The target is an Rpn family recombination-promoting nuclease/putative transposase from Cyanophyceae.

Target sequence: MGETPKTALHRLISLAPNAWVQWVTGNPQVRASQLLDAEFQWISRESDVIVKASSPEHSEFLILNELQLRYDQNMPKRMRNYVALAEEKYNLSAYPVLINILPPPATVTIVDPFGELKIKN

Starting minibinder sequence: NALELEHMGKRVRIRVADVYVDEDGIVVIEVESNQPIDDKEEFFYLFGSLLRDIYGFEVDEELFEDLKRRAEEVARRRAAQ

A model of the two together, with the target as the first chain:
Amino acid sequence: MGETPKTALHRLISLAPNAWVQWVTGNPQVRASQLLDAEFQWISRESDVIVKASSPEHSEFLILNELQLRYDQNMPKRMRNYVALAEEKYNLSAYPVLINILPPPATVTIVDPFGELKIKN
Amino acid sequence: NALELEHMGKRVRIRVADVYVDEDGIVVIEVESNQPIDDKEEFFYLFGSLLRDIYGFEVDEELFEDLKRRAEEVARRRAAQ
Repeated sequence: MGETPKTALHRLISLAPNAWVQWVTGNPQVRASQLLDAEFQWISRESDVIVKASSPEHSEFLILNELQLRYDQNMPKRMRNYVALAEEKYNLSAYPVLINILPPPATVTIVDPFGELKIKN
Repeated sequence: NALELEHMGKRVRIRVADVYVDEDGIVVIEVESNQPIDDKEEFFYLFGSLLRDIYGFEVDEELFEDLKRRAEEVARRRAAQ
């Protein structure tokens, strides 16, 4: 078994795992227990980070976390596949979380032929 | 709310623009910044700072310093090109 380098998202979630799972679920009773291996051998794919969590109302479940730095319209389908793979691997229900970075607002400078900008974004 | 901080000589403003559940049941966290962020190490340092300072996460300080150090390394390598 080789050592897998931790991702930046793995390091971010590790800062405060309980706070993370409580925030993404909106439930202050949820607790994180461990970060799990996210490799899926059959397809040479991996989700970024899997966190096992629990709450008083539920037994254990999984939170799958993925980052999208640039828009990928196939990401929702990919996340559904990751849920299915994780549920099969760990036999627990999975709760997908996607962190999506929006591009900065476009700044449009319109040169008015009569000499003054009138419209901004 | 937004966090403003200095990162490698630039003033960065970052915020969580929205959190929602989409049609596929995915929790989506949308993050905005006034600066383009196309490196994961830099993004997660800035986002981690936002979570700590705006959302009140009580973070592990050694891990946070490591996150900061990695982001600064990326920025330094970029500046050297």

All structures and binding outcomes described here are computed predictions, not measurements.

## Design 1: binder Asn34 and Leu67

The starting binder, which is the first template, receives tryptophan in place of Asn34 and isoleucine in place of Leu67. Loop residue Asn34 only grazes target Pro104, while binder Leu67, in helix 2, rests on target Leu15.

With these substitutions, predicted affinity holds. Trp34 still only grazes Pro104, so its ring probably finds little to bury against. Ile67 touches target Arg11 as well as Leu15, and binder Glu32 reaches target Pro105. Neither substitution is kept.

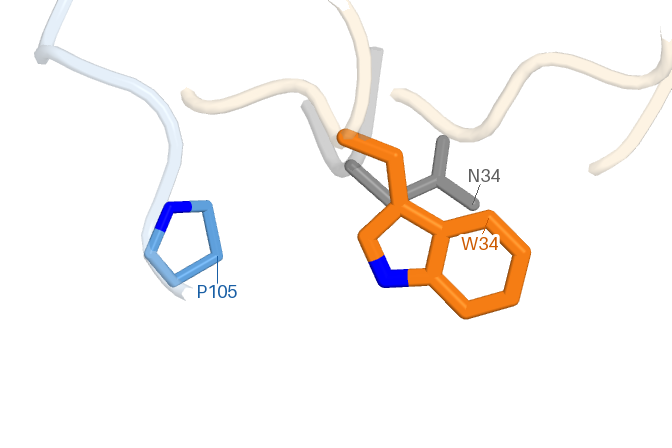
Tryptophan (orange) in place of binder Asn34 (gray), with target Pro105 (blue). Only one of the repeated predictions is pictured each time, with dashes for its possible hydrogen bonds; a bond that most other predictions lack is treated as absent in the text.

## Design 2: binder Phe44

This design has threonine in place of Phe44, a helix 1 residue that lies against target Ala8, Leu9, Leu12 and Leu67.

Benchmarked against the template, it ranks about equally for predicted binding. Thr44 keeps only Ala8 and Leu12. Binder Phe43 gains target Leu69 and binder Leu67 takes over from Leu51 on target Leu12, while binder Glu32 leaves target Leu102. The aromatic ring appears dispensable, but the template is unchanged.

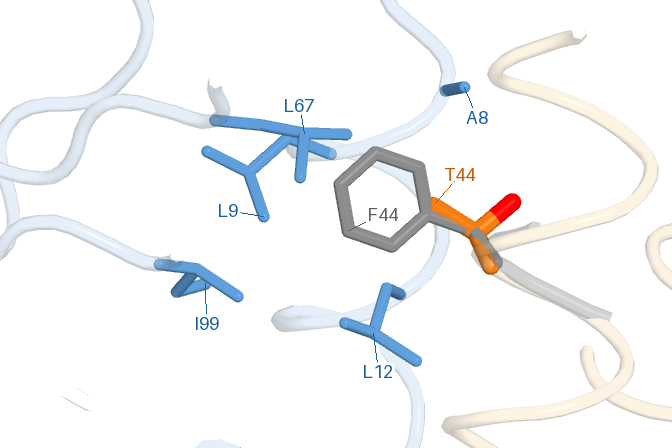
Threonine in place of binder Phe44, with target Ala8, Leu9, Leu12, Leu67 and Ile99.

## Design 3: binder Ile26

Strand 3 receives valine in place of Ile26, which contacts target Pro76, Met79, Pro96, Val97 and Leu98.

The modelled interface is plausibly as stable as before. The shorter Val26 reaches only Pro96 and Val97, suggesting that the other contacts contribute little. The template keeps isoleucine.

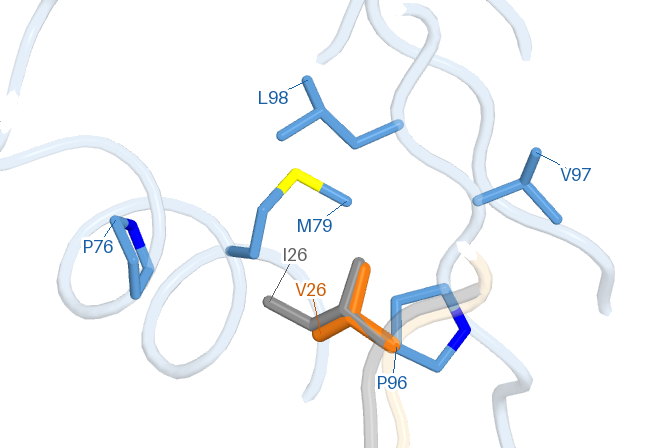
Valine in place of binder Ile26, with target Pro76, Met79, Pro96, Val97 and Leu98.

## Design 4: binder Tyr55

The substitution is phenylalanine in place of Tyr55, which leans on target Trp23 from helix 1.

The resulting design is predicted to bind about as tightly as the template. Phe55 stays on Trp23, so the tyrosine hydroxyl seems unnecessary. Binder Ile37 and Phe43 pick up target Ile101 and Leu69, respectively. The substitution is not carried forward.

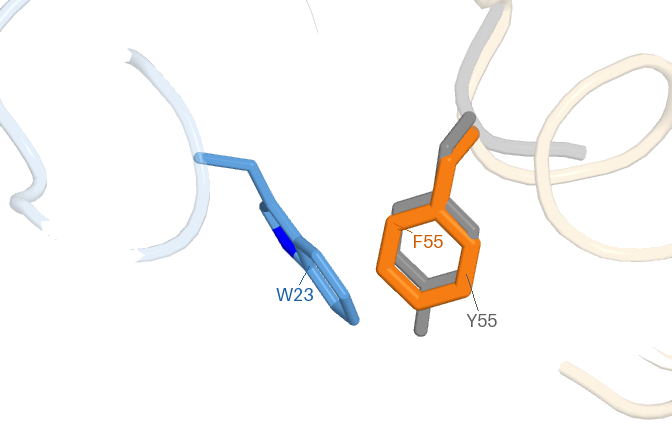
Phenylalanine in place of binder Tyr55, with target Trp23.

## Design 5: binder Val27 and Val59

This design combines leucine in place of Val27 with glutamine in place of Val59. In strand 3, Val27 forms backbone hydrogen bonds with target Pro96 and Leu98 and touches Val97. Loop residue Val59 sits on target Leu15.

When both enter the binder, predicted affinity rises. Leu27 preserves the strand pairing and the Val97 contact and extends to target Val24, while Gln59 stays on Leu15. Binder Ile26, Ile29 and Glu32 lose target Val97, Trp20 and Leu102, respectively. Leucine may better fill the nonpolar space between the target's strand and helix, but neither substitution is tested alone. This design becomes the template.

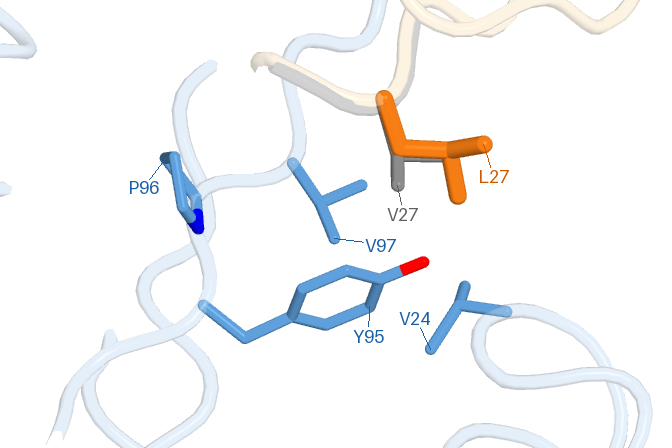
Leucine in place of binder Val27, with target Val24, Tyr95, Pro96 and Val97.

## Design 6: binder Phe57

The binder receives leucine in place of Phe57, a loop residue whose ring covers target Ala16, Ala19, Trp20 and Trp23.

Against the template, this design ranks lower for predicted binding. Leu57 touches only Ala19. Although hydrophobic, leucine probably lacks the reach and flat face needed to meet the tryptophans. Phe57 stays.

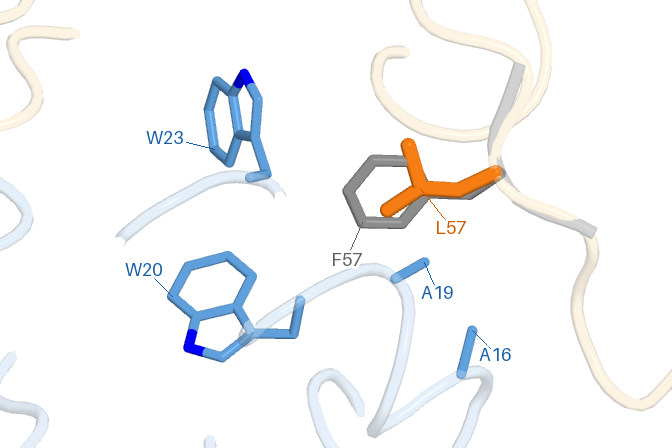
Leucine in place of binder Phe57, with target Ala16, Ala19, Trp20 and Trp23.

## Design 7: binder Phe47 and Phe57

Here tryptophan in place of Phe47 accompanies glutamate in place of Phe57. From helix 1, Phe47 contacts target Leu12, Trp20, Trp23 and Ile99, and Phe57 meets the same tryptophans along with target Ala16 and Ala19.

The interface is predicted to be far less stable, and no reliable binding arrangement emerges. Tryptophan may crowd the site, and glutamate may bring charge onto a nonpolar surface, but their effects cannot be separated. Both are dropped.

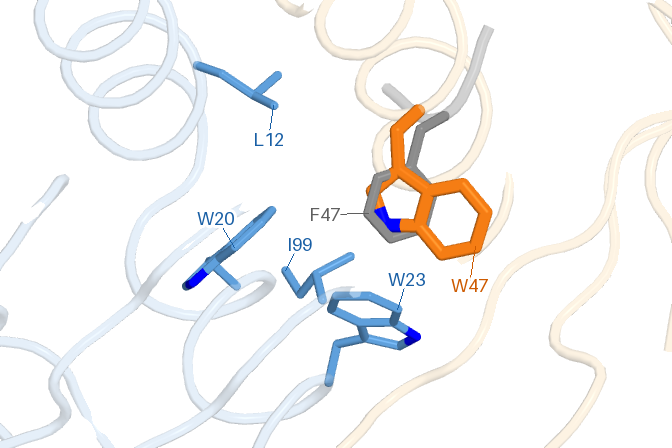
Tryptophan in place of binder Phe47, with target Leu12, Trp20, Trp23 and Ile99.

## Design 8: binder Lys40

Under evaluation is glutamate in place of Lys40, a helix 1 residue lying against target Leu67 and Leu69.

The result is a tighter predicted binder than the template. Glu40 touches the same leucines, so the contacts do not explain the gain, though a longer-range effect of reversing the charge is possible. This design becomes the template.

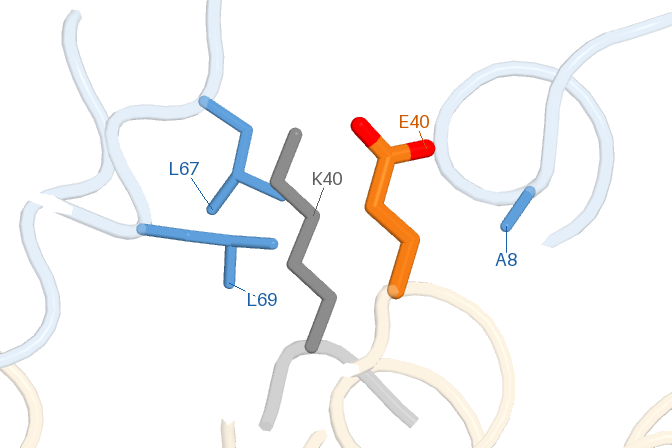
Glutamate in place of binder Lys40, with target Ala8, Leu67 and Leu69.

## Design 9: binder Arg77

Helix 2 receives tryptophan in place of Arg77, which has no persistent contact with the target.

With this substitution, predicted affinity falls. Trp77 makes no lasting contact either, leaving the loss unexplained by the interface. The template keeps arginine.

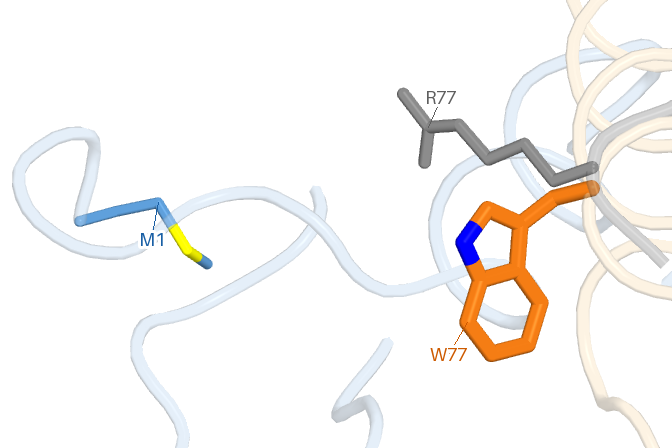
Tryptophan in place of binder Arg77, with target Met1.

## Design 10: binder Asp60

This design has tyrosine in place of Asp60, a loop residue whose backbone forms a hydrogen bond with that of target Leu15.

It ranks below the template for predicted binding. Tyr60 instead bonds to the backbone of target Leu12 and lies against Leu12, Leu15 and Ala16. Binder Glu40 trades target Leu67 and Leu69 for a hydrogen bond to the Ala8 backbone, binder Phe44 loses target Leu9, and binder Val31 and Ile37 gain target Ile101. Accommodating the ring seems to shift the binder at a cost that the new contacts do not repay. Asp60 is retained.

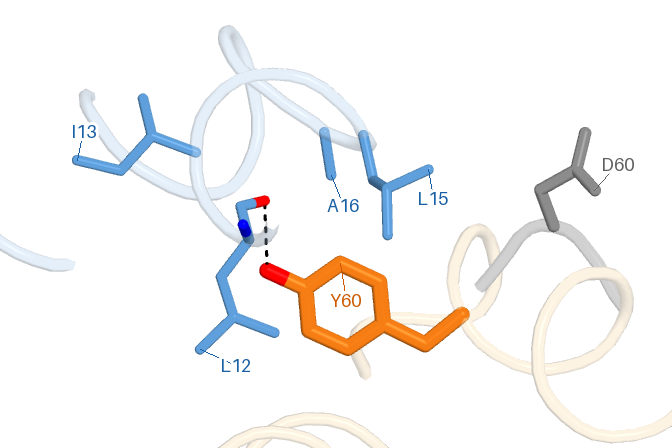
Tyrosine in place of binder Asp60, with the old binder laid onto the new pose beside target Leu12, Ile13, Leu15 and Ala16.

## Design 11: binder Phe44

The substitution is valine in place of Phe44, whose ring contacts target Ala8, Leu9, Leu12 and Leu67.

The modelled interface is plausibly more stable. Val44 keeps Ala8 and Leu12, binder Ile37 and Phe43 gain target Ile101 and Leu69, respectively, and binder Leu51 leaves Leu12. A smaller residue may let helix 1 settle against the target. Similarly sized threonine brings no gain in design 2, perhaps because its hydroxyl suits this nonpolar patch less well, although the templates also differ. This design becomes the template.

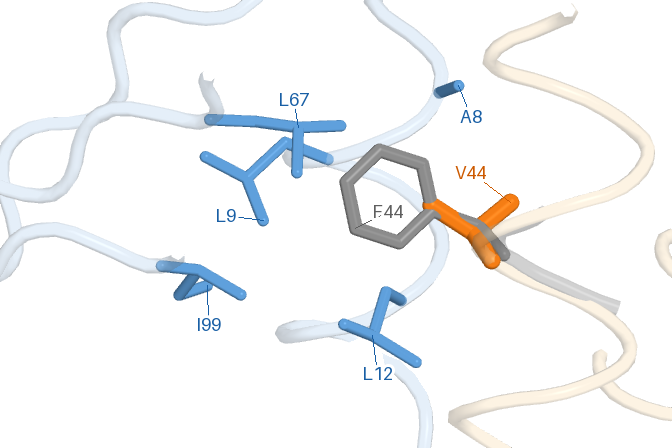
Valine in place of binder Phe44, with target Ala8, Leu9, Leu12, Leu67 and Ile99.

## Design 12: binder Glu30 and Phe47

This design pairs aspartate in place of Glu30 with proline in place of Phe47. Glu30, in strand 3, touches target Leu102, and Phe47 sits among target Leu12, Trp20, Trp23 and Ile99.

The result is predicted to bind far more loosely than the template and cannot be placed on the target with confidence. Proline removes the aromatic ring and a backbone hydrogen bond donor, probably disrupting helix 1, though Asp30 may share in the loss. Neither is kept.

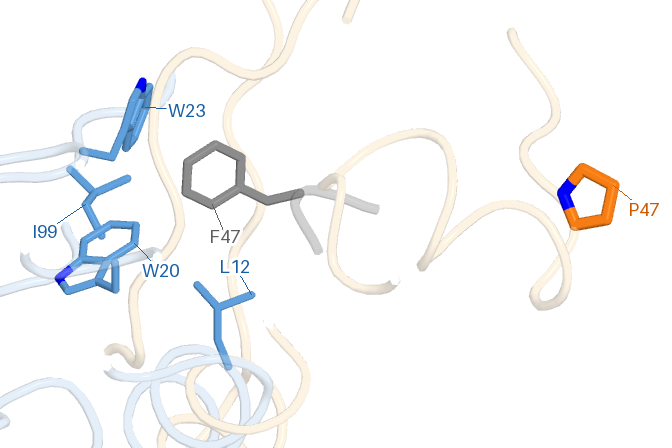
Proline in place of binder Phe47, laid onto the earlier design's pose, with target Leu12, Trp20, Trp23 and Ile99.

## Design 13: binder Leu51

Helix 1 receives tryptophan in place of Leu51, which rests against target Trp20 and Trp23.

With this substitution, predicted affinity falls sharply. Trp51 contacts target Ala16, Ala19 and Trp20, while binder Phe57 loses Ala16 and Trp20 and binder Phe47 loses target Ile99. The bulky indole appears to compete for space with these phenylalanines. Leu51 stays.

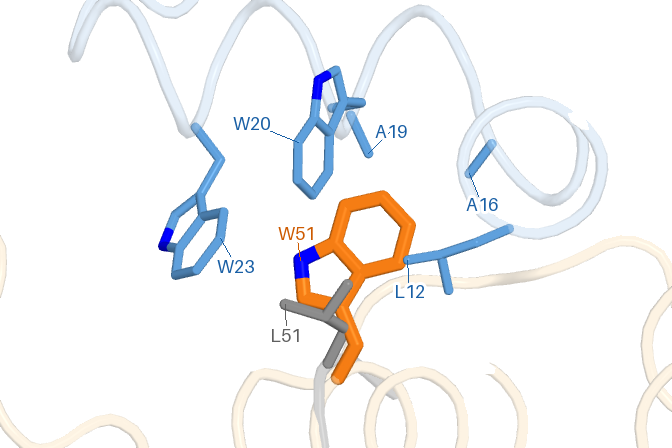
Tryptophan in place of binder Leu51, with target Leu12, Ala16, Ala19, Trp20 and Trp23.

## Design 14: binder Ile26

Valine in place of Ile26 is now made on the current template, where the isoleucine touches target Pro76, Met79 and Pro96.

The computed interface is about as stable as before. Val26 keeps these contacts, and binder Asp24 also reaches Pro76. As in design 3, the extra carbon of isoleucine seems to matter little. The template is unchanged.

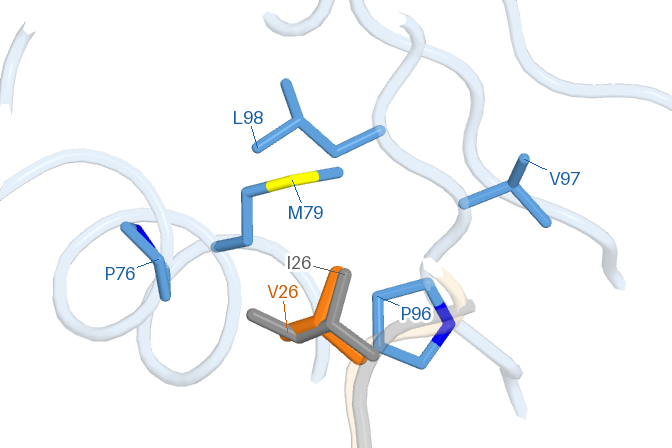
Valine in place of binder Ile26, with target Pro76, Met79, Pro96, Val97 and Leu98.

## Design 15: binder Val28 and Glu41

The substitutions are threonine in place of Val28 and aspartate in place of Glu41. Val28, in strand 3, only brushes target Leu98 and Asn100, while Glu41, in helix 1, forms a salt bridge with target Arg11.

This design ranks far below the template for predicted binding. Thr28 remains peripheral and Asp41 keeps the salt bridge, though binder Leu67 loses its contact with Arg11. Such small changes do not explain so large a drop. Both substitutions are discarded.

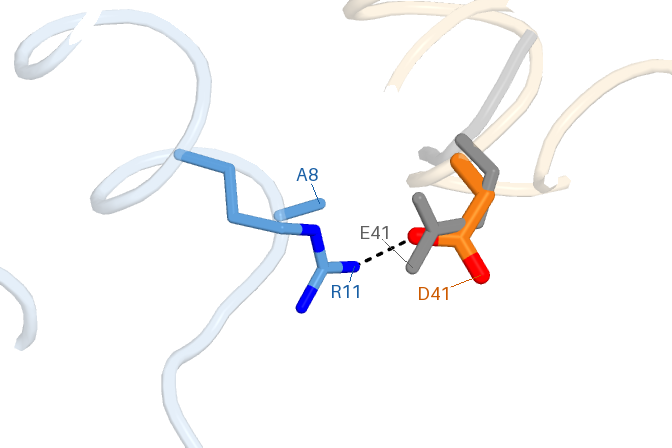
Aspartate in place of binder Glu41, with target Ala8 and Arg11.

## Design 16: binder Val28

Threonine in place of Val28 is evaluated alone, again replacing a side chain that skims target Leu98 and Asn100.

The result is a looser predicted binder than the template and is not kept. Thr28 makes the same faint contacts, and binder Ile26 gains Leu98, so the interface offers no clear cause. The hydroxyl might disturb the binder's own packing. The larger loss in design 15 suggests that Asp41 adds a penalty, at least alongside Thr28.

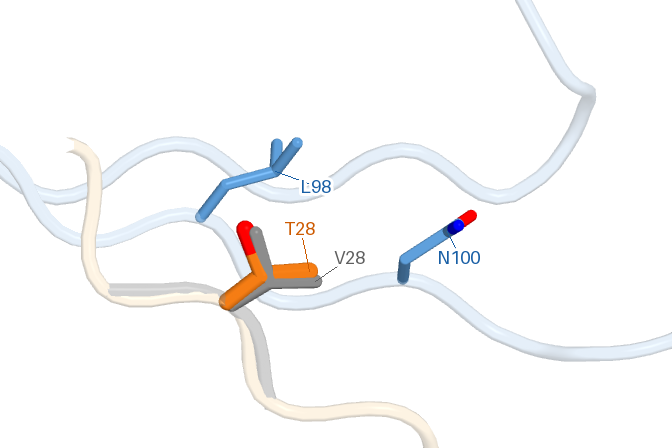
Threonine in place of binder Val28, with target Leu98 and Asn100.

## Final design and target preferences

The best overall is design 11, whose predicted binding is far better than that of the starting binder and whose interface is modelled with confidence. It carries leucine in place of Val27, glutamate in place of Lys40, valine in place of Phe44 and glutamine in place of Val59.

Final sequence: NALELEHMGKRVRIRVADVYVDEDGILVIEVESNQPIDDEEEFVYLFGSLLRDIYGFEQDEELFEDLKRRAEEVARRRAAQ

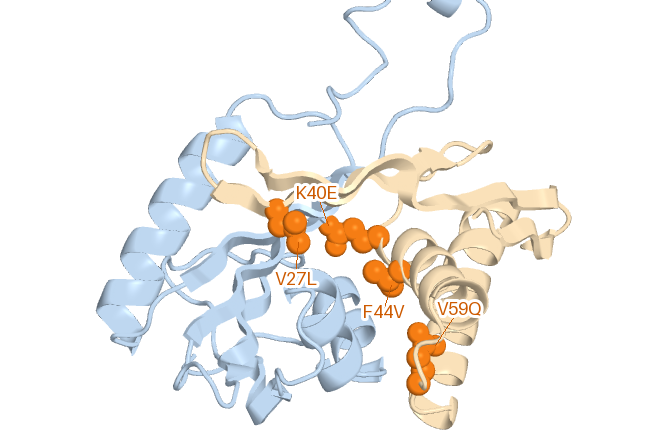
The final complex, with the target in pale blue, the binder in pale orange and side chains that differ from the start as orange spheres.

The predictions favor a binder that pairs with the target's strand and covers the adjacent hydrophobic surface. Binder Leu27, Ile29 and Val31 make backbone hydrogen bonds along target Pro96 to Leu102. Binder Val16, Ile29, Phe47, Leu51, Tyr55 and Phe57 gather on the patch formed by target Trp20 and Trp23, and binder Phe43 lies on target Leu67, Leu69, Ile99 and Ile101. Target Leu15 is held by binder Gln59, Leu63, Phe64, Leu67 and the Asp60 backbone. Binder Asp24, Asp38 and Glu41 form salt bridges with target Arg80, Arg70 and Arg11, respectively.

On the binder, the predictions favor phenylalanine at 57 and probably at 47, leucine at 51, a small nonpolar residue at 44, glutamate at 40 and probably at 41, and Leu27 together with Gln59. They tolerate valine at 26 and phenylalanine at 55. They disfavor large aromatic side chains at 51 and 60, threonine at 28 and tryptophan at 77, even though the last two positions have little or no contact with the target.